The site on OmpA/MotB from Liberibacter poses a problem of mixed chemistry. Aliphatic and aromatic side chains lie among hydroxyls, amides and charges of both signs, spread over strands, helix and loops. A binder must cover the oily parts while compensating any polar groups that it strips of water.

The target sequence is: MIKELGLSMFIMTTISGCGLASREKKKVFLHKSNDTDIVNKRFGSSLDKAEDEFQMQLQDTGIVVSRIGDMITCYIPVHVSFVSEVFLEKKFLPMLQLIATILNKFPSTVIAIQSHTDSIGTLKNNLLISQERADVIKSYLIQRGVSSNRFISVRGFAYKYPIDTNDTKVGRQNNQRIEIQIFPRGNIKK

The starting design, a 64-residue minibinder, is: MKNDPEENFQELKRQLLARGFSEEFVESLRDKFIKEFKKLLKNPKVTGMIAVVQFVQLFEHISN

Predicted starting complex, target first:
């Protein structure tokens, strides 16, 4: 298991991974005291060139690229990336290939993939589907040359973390998404 | 709640507290969150909840 890191102690913990949130006792307070220097280091410029490349290459693709601090996120709707529950849409493959090309230009970064569903169906089924979608995306990126050791987390989250209401069709469609997150390698582990 | 910076900061606070971050740490993020929130929302496809989730995830991937 690649360690989930950061300034822990936080401890966060957590939700990512097999949930050994109580794995070690020290997880709790790495982030407790709002160390201003630690927070400011997360808002550096090390991903500026990578962000520029993602924004430029993906601007007409329906993929939303955003940046906060030392994290770039590519938001990919399931309705443009998958044909059915777990099969990639053929028209999406060139865009995923572009993402892989950019990732190969910035090999010192690490990658998390998170997959989300709407609230329709059971939690168990949505966890399985979202995990498989995340795995399919990882497998395609590896096939296009992205080193497997760069993937620090590849997880399905079902409907645990909505970004829109589940009460409308449009809101549910917005919740059906894949997030590819890119970080500098040095900020993740120690 | 939808695009109000303070309402979305309260949602950020709720999510970070649930993950074990101290209230003192979360309050120290307020000015940075509001600044980044306004920047992110310049993209009309980014909603307040997307911004909150991204901010939470920035700190979730930090290790000890």
């Amino acid at each position: 298991m690649i360690k989930e890191l950061g300034l822990s102690m936080f401890i966060m913990t957590t939700i990512s991974g097999c949930g050994l949130a109580s794995r070690e006792k020290k997880k709790v307070f790495l982030h407790k005291s709002n160390d201003t220097d630690i927070v400011n280091k997360r808002f550096g410029s090390s991903l500026d060139k990578a962000e520029d490349e993602f924004q430029m290459q993906l601007q007409d693709t329906g993929i939303v690229v955003s940046r906060i601090g030392d994290m770039i996120t590519c938001y990919i709707p399931v309705h443009v990336s998958f044909v059915s529950e777990v099969f990639l849409e053929k028209k999406f493959l060139p865009m995923l290939q572009l993402i892989a090309t950019i990732l190969n230009k910035f090999p010192s970064t690490v990658i998390a993939i998170q997959s989300h569903t709407d609230s329709i169906g059971t939690l168990k089924n949505n966890l399985l589907i979202s995990q498989e979608r995340a795995d399919v995306i990882k497998s395609y990126l590896i096939q296009r040359g992205v080193s497997s050791n760069r993937f620090i987390s590849v997880r399905g989250f079902a409907y645990k973390y909505p970004i829109d209401t589940n009460d409308t069709k449009v809101g549910r469609q917005n919740n059906q998404r894949i997030e590819i997150q890119i970080f500098p390698r040095g900020n993740i582990k120690k | 709640m939808k695009n109000d910076p303070e309402e979305n900061f309260q949602e950020l606070k709720r999510q970070l507290l649930a993950r074990g971050f101290s209230e003192e740490f979360v309050e120290s993020l307020r000015d940075k969150f509001i600044k980044e929130f306004k920047k992110l929302l310049k993209n009309p496809k980014v909603t307040g909840m997307i911004a909150v989730v991204q901010f939470v995830q920035l700190f979730e991937h930090i290790s000890n």

Nothing here is measured; all structures and outcomes are computed predictions. Each mutant is ranked against its parent, the best design up to that point.

## Met49Trp

Swapping in Met49Trp is predicted to leave a weaker binder. Met49, in the binder's third helix, rests against target Ile163, whereas the tryptophan mutant cannot be placed reliably on the target. A rigid indole may fit poorly where a flexible chain lies, but there are no dependable contacts to confirm this. Methionine stays.

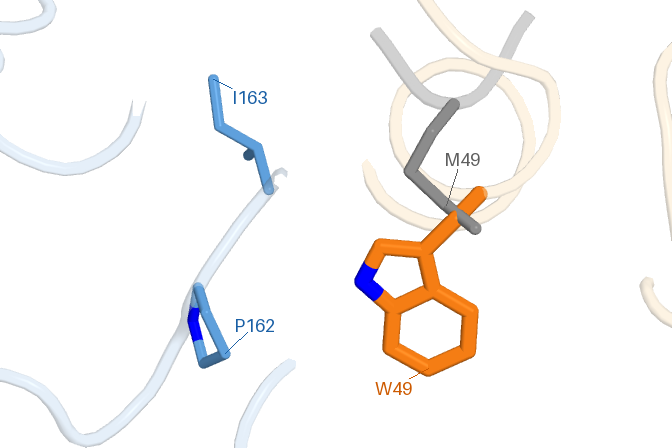
Met49Trp beside target Pro162 and Ile163, with the old side chain gray, the new one orange and target residues blue. The close-ups each come from a single predicted structure, whose polar contacts are dashed; the discussion ignores those that don't recur across predictions.

## Gln57Lys

The computed outcome for Gln57Lys, relative to the parent, is a gain. Gln57, in the binder's third helix, touches target Met71 and hydrogen-bonds to Gln114 and Gln181. In a shifted pose, lysine bonds to target Gln114 and His116 and forms a salt bridge with Glu179. That pairing plausibly outweighs repulsion from the target's nearby Arg177. Binder Gln54 also trades its hydrogen bond to target Ser66 for bonds to Thr73 and Glu179. This mutant becomes the parent.

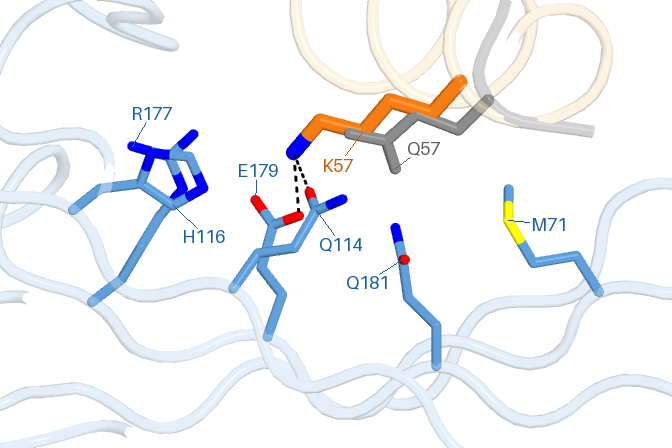
Gln57Lys among target Met71, Gln114, His116, Arg177, Glu179 and Gln181.

## Asn64Phe

The modelled effect of Asn64Phe on binding is essentially null. Asparagine at the binder's C-terminus grazes target Lys189, while phenylalanine lies against target Ile152 and Lys190. The new packing may merely repay the cost of restraining a mobile chain end. The parent is unchanged.

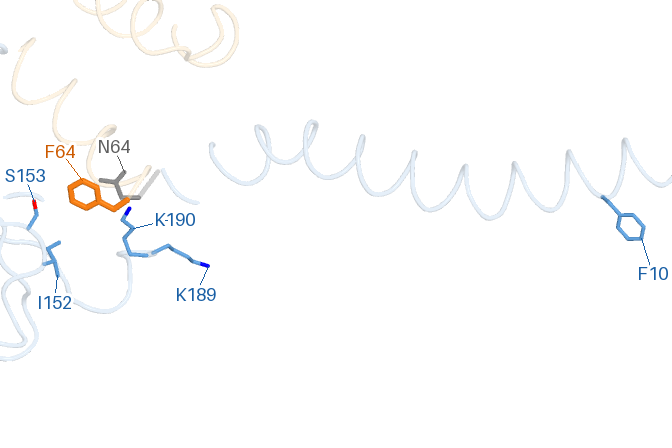
Asn64Phe near target Ile152, Lys189 and Lys190.

## Ser22Gln

The thing to know about Ser22Gln is that it leaves predicted binding much as it was. Ser22, in a binder loop, has no consistent partner in this parent. Glutamine reaches target Leu30, but binder His61 loses its hydrogen bond to target Gln181. The two changes may cancel, and serine is kept.

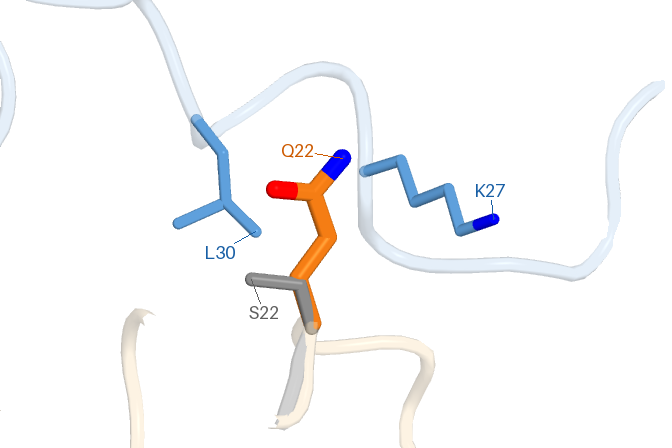
Ser22Gln near target Lys27 and Leu30, with the old binder superimposed on the new pose.

## Leu40Ala

With Leu40Ala applied, binding is expected to improve. Leu40, in the binder's second helix, presses against target Ser66 and Ile68; alanine only brushes Arg67 and Ile68. The pose shifts, and binder Glu36 gains a hydrogen bond to the backbone of target Gly69. Removing bulk apparently lets the helix settle more favorably. Ala40 joins Lys57 in the parent.

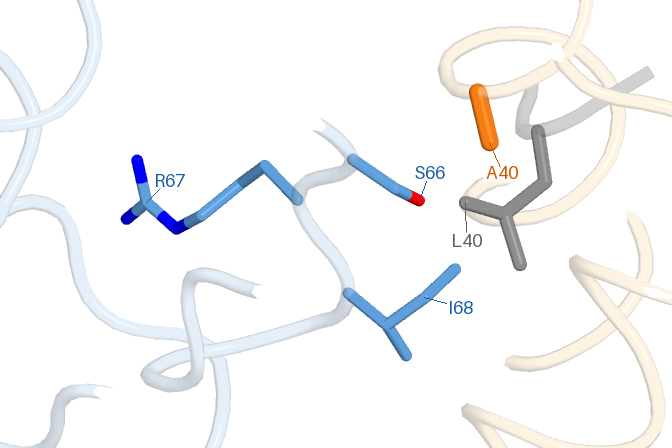
Leu40Ala opposite target Ser66, Arg67 and Ile68.

## Glu36Ile

Introducing Glu36Ile gives a far weaker binder in the prediction. Glu36, also in the binder's second helix, both leans on target Phe43 and bonds to the Gly69 backbone. Isoleucine meets target Phe43 and Ile68 in an altered pose, but its side chain cannot hydrogen-bond. Hydrophobic contact seems a poor exchange for that polar anchor, so glutamate remains.

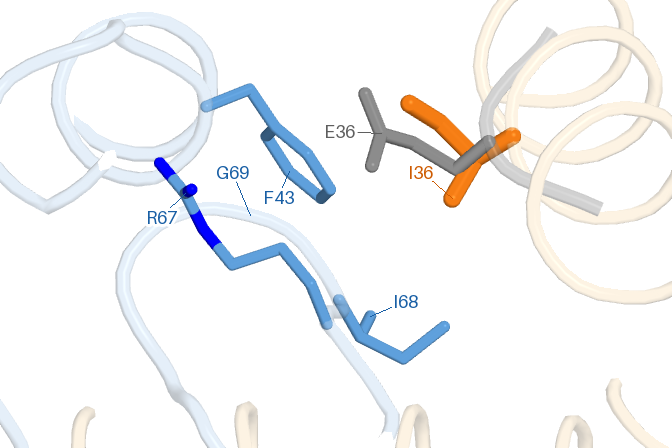
Glu36Ile with target Phe43, Arg67, Ile68 and Gly69.

## Ile50Met

Against the parent, the predicted outcome for Ile50Met is a large gain. Both side chains extend from the binder's third helix onto target Tyr75 and Ile163, and elsewhere binder Gln54 loses contact with target Met71. These contacts do not explain the improvement. Methionine, longer and unbranched, may conform more closely to the aromatic ring and its aliphatic neighbor. Met50 is carried forward with Ala40 and Lys57.

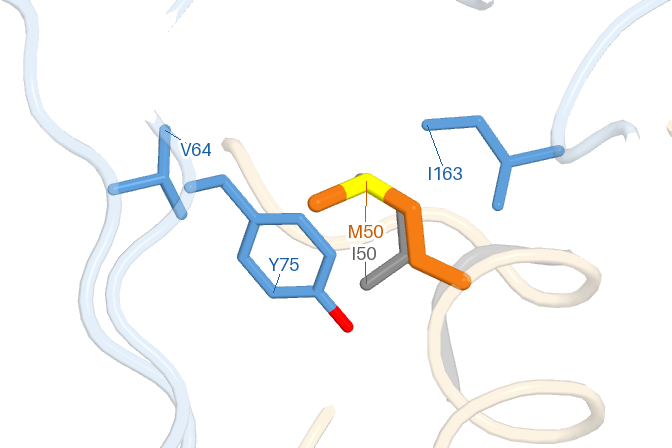
Ile50Met beside target Val64, Tyr75 and Ile163.

## Glu60Asp

The computed effect of Glu60Asp is about neutral. Glu60, in the binder's third helix, lies against target Tyr161 and hydrogen-bonds to it; the shorter aspartate only skims target Gln114. As the pose moves, binder Asn43 gains a bond to the backbone of target Val65, while binder Phe59 leaves target Val39. The rearrangement may offset the losses. The parent keeps glutamate.

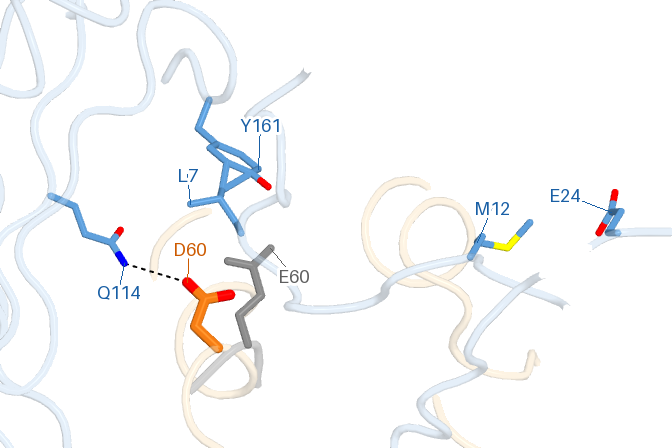
Glu60Asp with target residues including Gln114 and Tyr161.

## Ser63Asn

Ser63Asn leaves the modelled strength of the interaction about the same. In the binder's tail, serine makes glancing contact with target Met12, and asparagine makes equally faint contact with target Val28, Phe29 and Leu30. Neither appears engaged enough to matter, and the substitution is set aside.

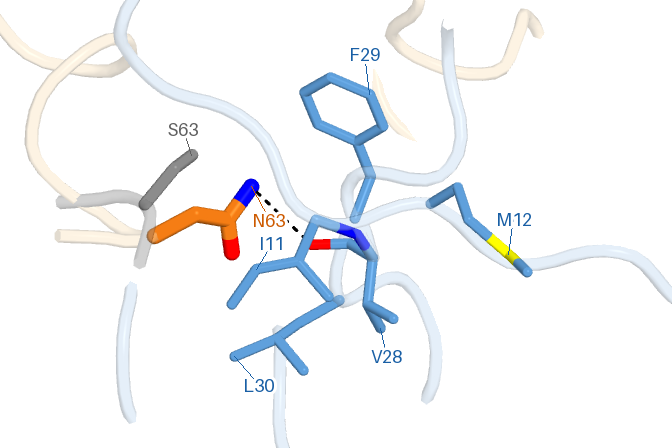
Ser63Asn near target Ile11, Met12, Val28, Phe29 and Leu30.

## Val46Asn

With Val46Asn in place, predicted binding is greatly reduced. Either residue in this binder loop only grazes target Val64 and Ser66. The visible change is at binder Gln54, which engages target Tyr75 but gives up packing against Ser66 and hydrogen bonds to the Ser66 backbone and Thr73. Valine may therefore act indirectly, supporting the loop and the helix that follows. It is retained.

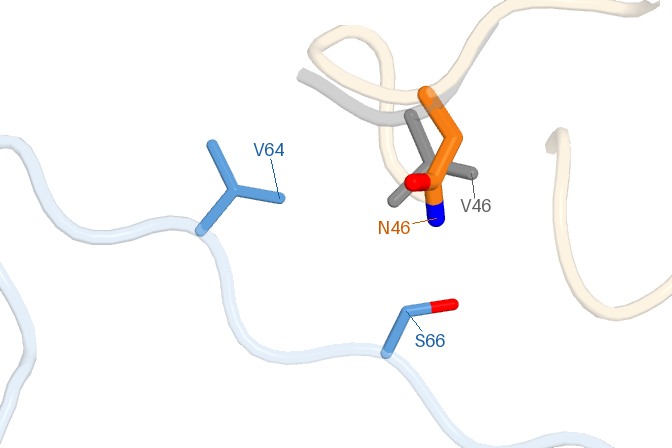
Val46Asn opposite target Val64 and Ser66.

## Ser22Tyr

Swapping in Ser22Tyr is expected to give a roughly equivalent binder. In the current parent, the loop serine rests on target His31, whereas tyrosine scarcely reaches target Lys32 and Asn34. Together with the glutamine mutant, this suggests a tolerant position that contributes little. Serine again stays.

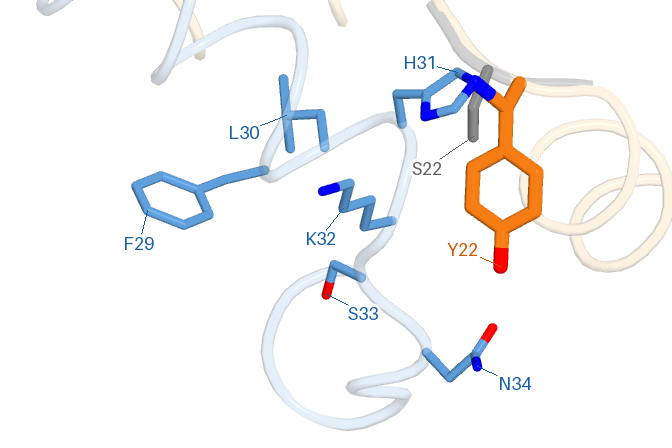
Ser22Tyr along the target segment from Phe29 to Asn34.

## Arg19Tyr

The modelled outcome for Arg19Tyr is a loss relative to the parent. Arg19 stretches from the binder's first helix to target Tyr161, while tyrosine finds no lasting contact. Arginine's long, flexible chain and flat cationic tip probably suit that aromatic ring better. Binder Gln54 regains contact with target Met71, evidently without making up the difference, and arginine is kept.

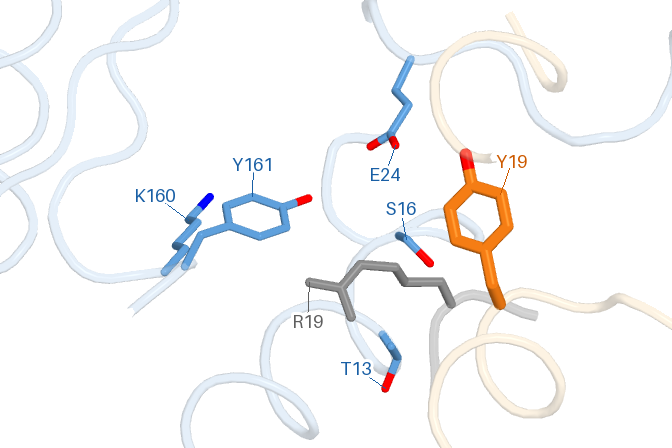
Arg19Tyr with target residues including Lys160 and Tyr161.

## Met50Val

The predicted effect of Met50Val is strongly unfavorable. Valine still touches target Tyr75 and Ile163, and binder Gln54 even adds a hydrogen bond to that tyrosine, so the contacts alone give no explanation. Valine and isoleucine both branch next to the backbone, and both rank far below methionine, suggesting a need for reach and flexibility. Met50 remains.

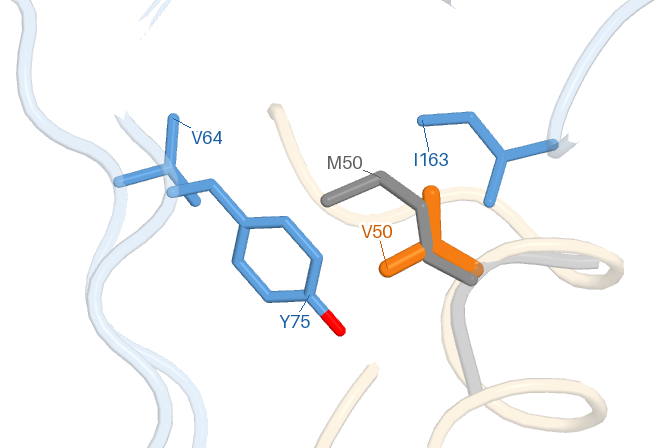
Met50Val beside target Val64, Tyr75 and Ile163.

## Val46Ser

The main point about Val46Ser is that it greatly weakens the computed interaction. The binder's valine lightly touches target Val64 and Ser66, and the serine mutant has no trustworthy bound arrangement to compare. Since serine and the larger asparagine both fare badly, valine's nonpolar, branched character probably matters more than size alone. The parent stands.

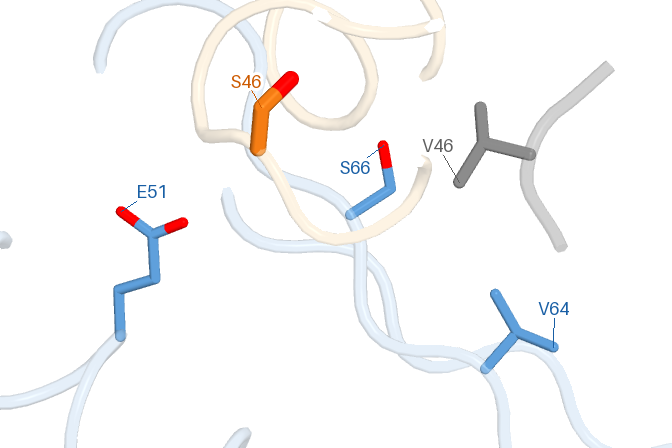
Val46Ser near target Glu51, Val64 and Ser66, with the mutant superimposed on the parent's pose.

## Asn64Tyr

With Asn64Tyr applied, binding is predicted to be maintained. The binder's terminal asparagine brushes target Ile11, Met12 and Lys189, while tyrosine has no regular partner. The pose shifts and binder Phe59 parts from target Val39, at little apparent cost. As with phenylalanine, an aromatic terminus brings no advantage and is not adopted.

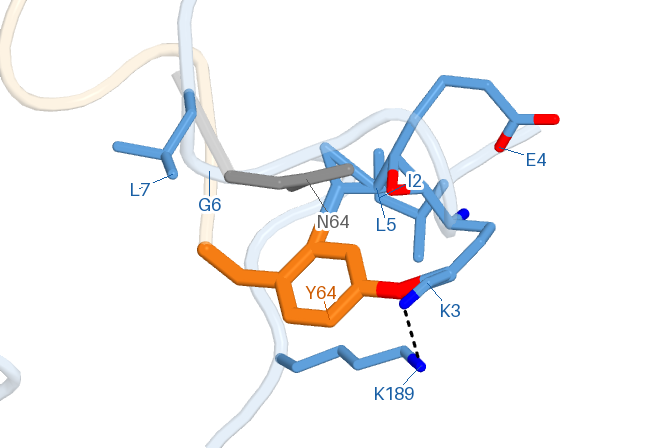
Asn64Tyr with target Lys189 and the segment from Ile2 to Leu7.

## What the site favors

The best design of the series is Leu40Ala + Ile50Met + Gln57Lys. Its predicted binding is far better than that of the starting design, and its interface is modelled with confidence.

Its sequence is: MKNDPEENFQELKRQLLARGFSEEFVESLRDKFIKEFKKALKNPKVTGMMAVVQFVKLFEHISN

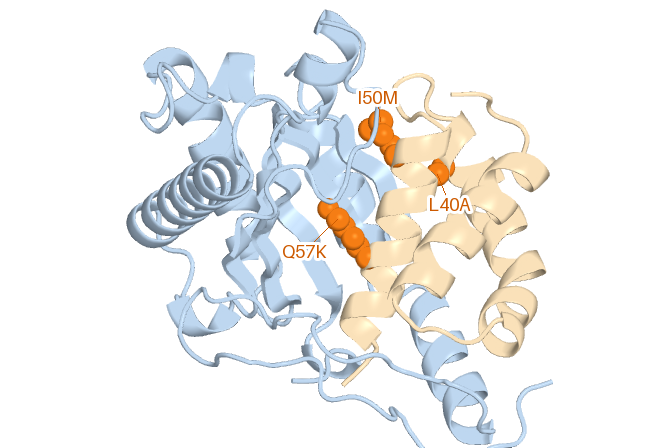
The whole final complex, with the target pale blue, the binder pale orange and the side chains of Leu40Ala + Ile50Met + Gln57Lys as orange spheres.

The binder's third helix carries most of the interface. The predictions favor flexible methionines at binder positions 49 and 50, both against target Ile163 and the latter also against Tyr75. At position 57 they favor lysine, facing target Glu179, Gln114 and His116. Binder Phe55, Leu58 and Phe59 cover target Phe43, and binder Gln54 bonds to target Ser66 and Thr73, although no substitution tests these four positions directly.

Elsewhere on the binder, the predictions favor a small residue at 40, a hydrogen-bonding glutamate at 36 for the target's Gly69 backbone, valine at 46, and arginine at 19 to reach target Tyr161. They disfavor a bulky indole at 49, shorter branched chains at 50, small polar residues at 46, isoleucine at 36 and tyrosine at 19. Binder positions 22, 60, 63 and 64 tolerate the substitutions tried but gain nothing from them.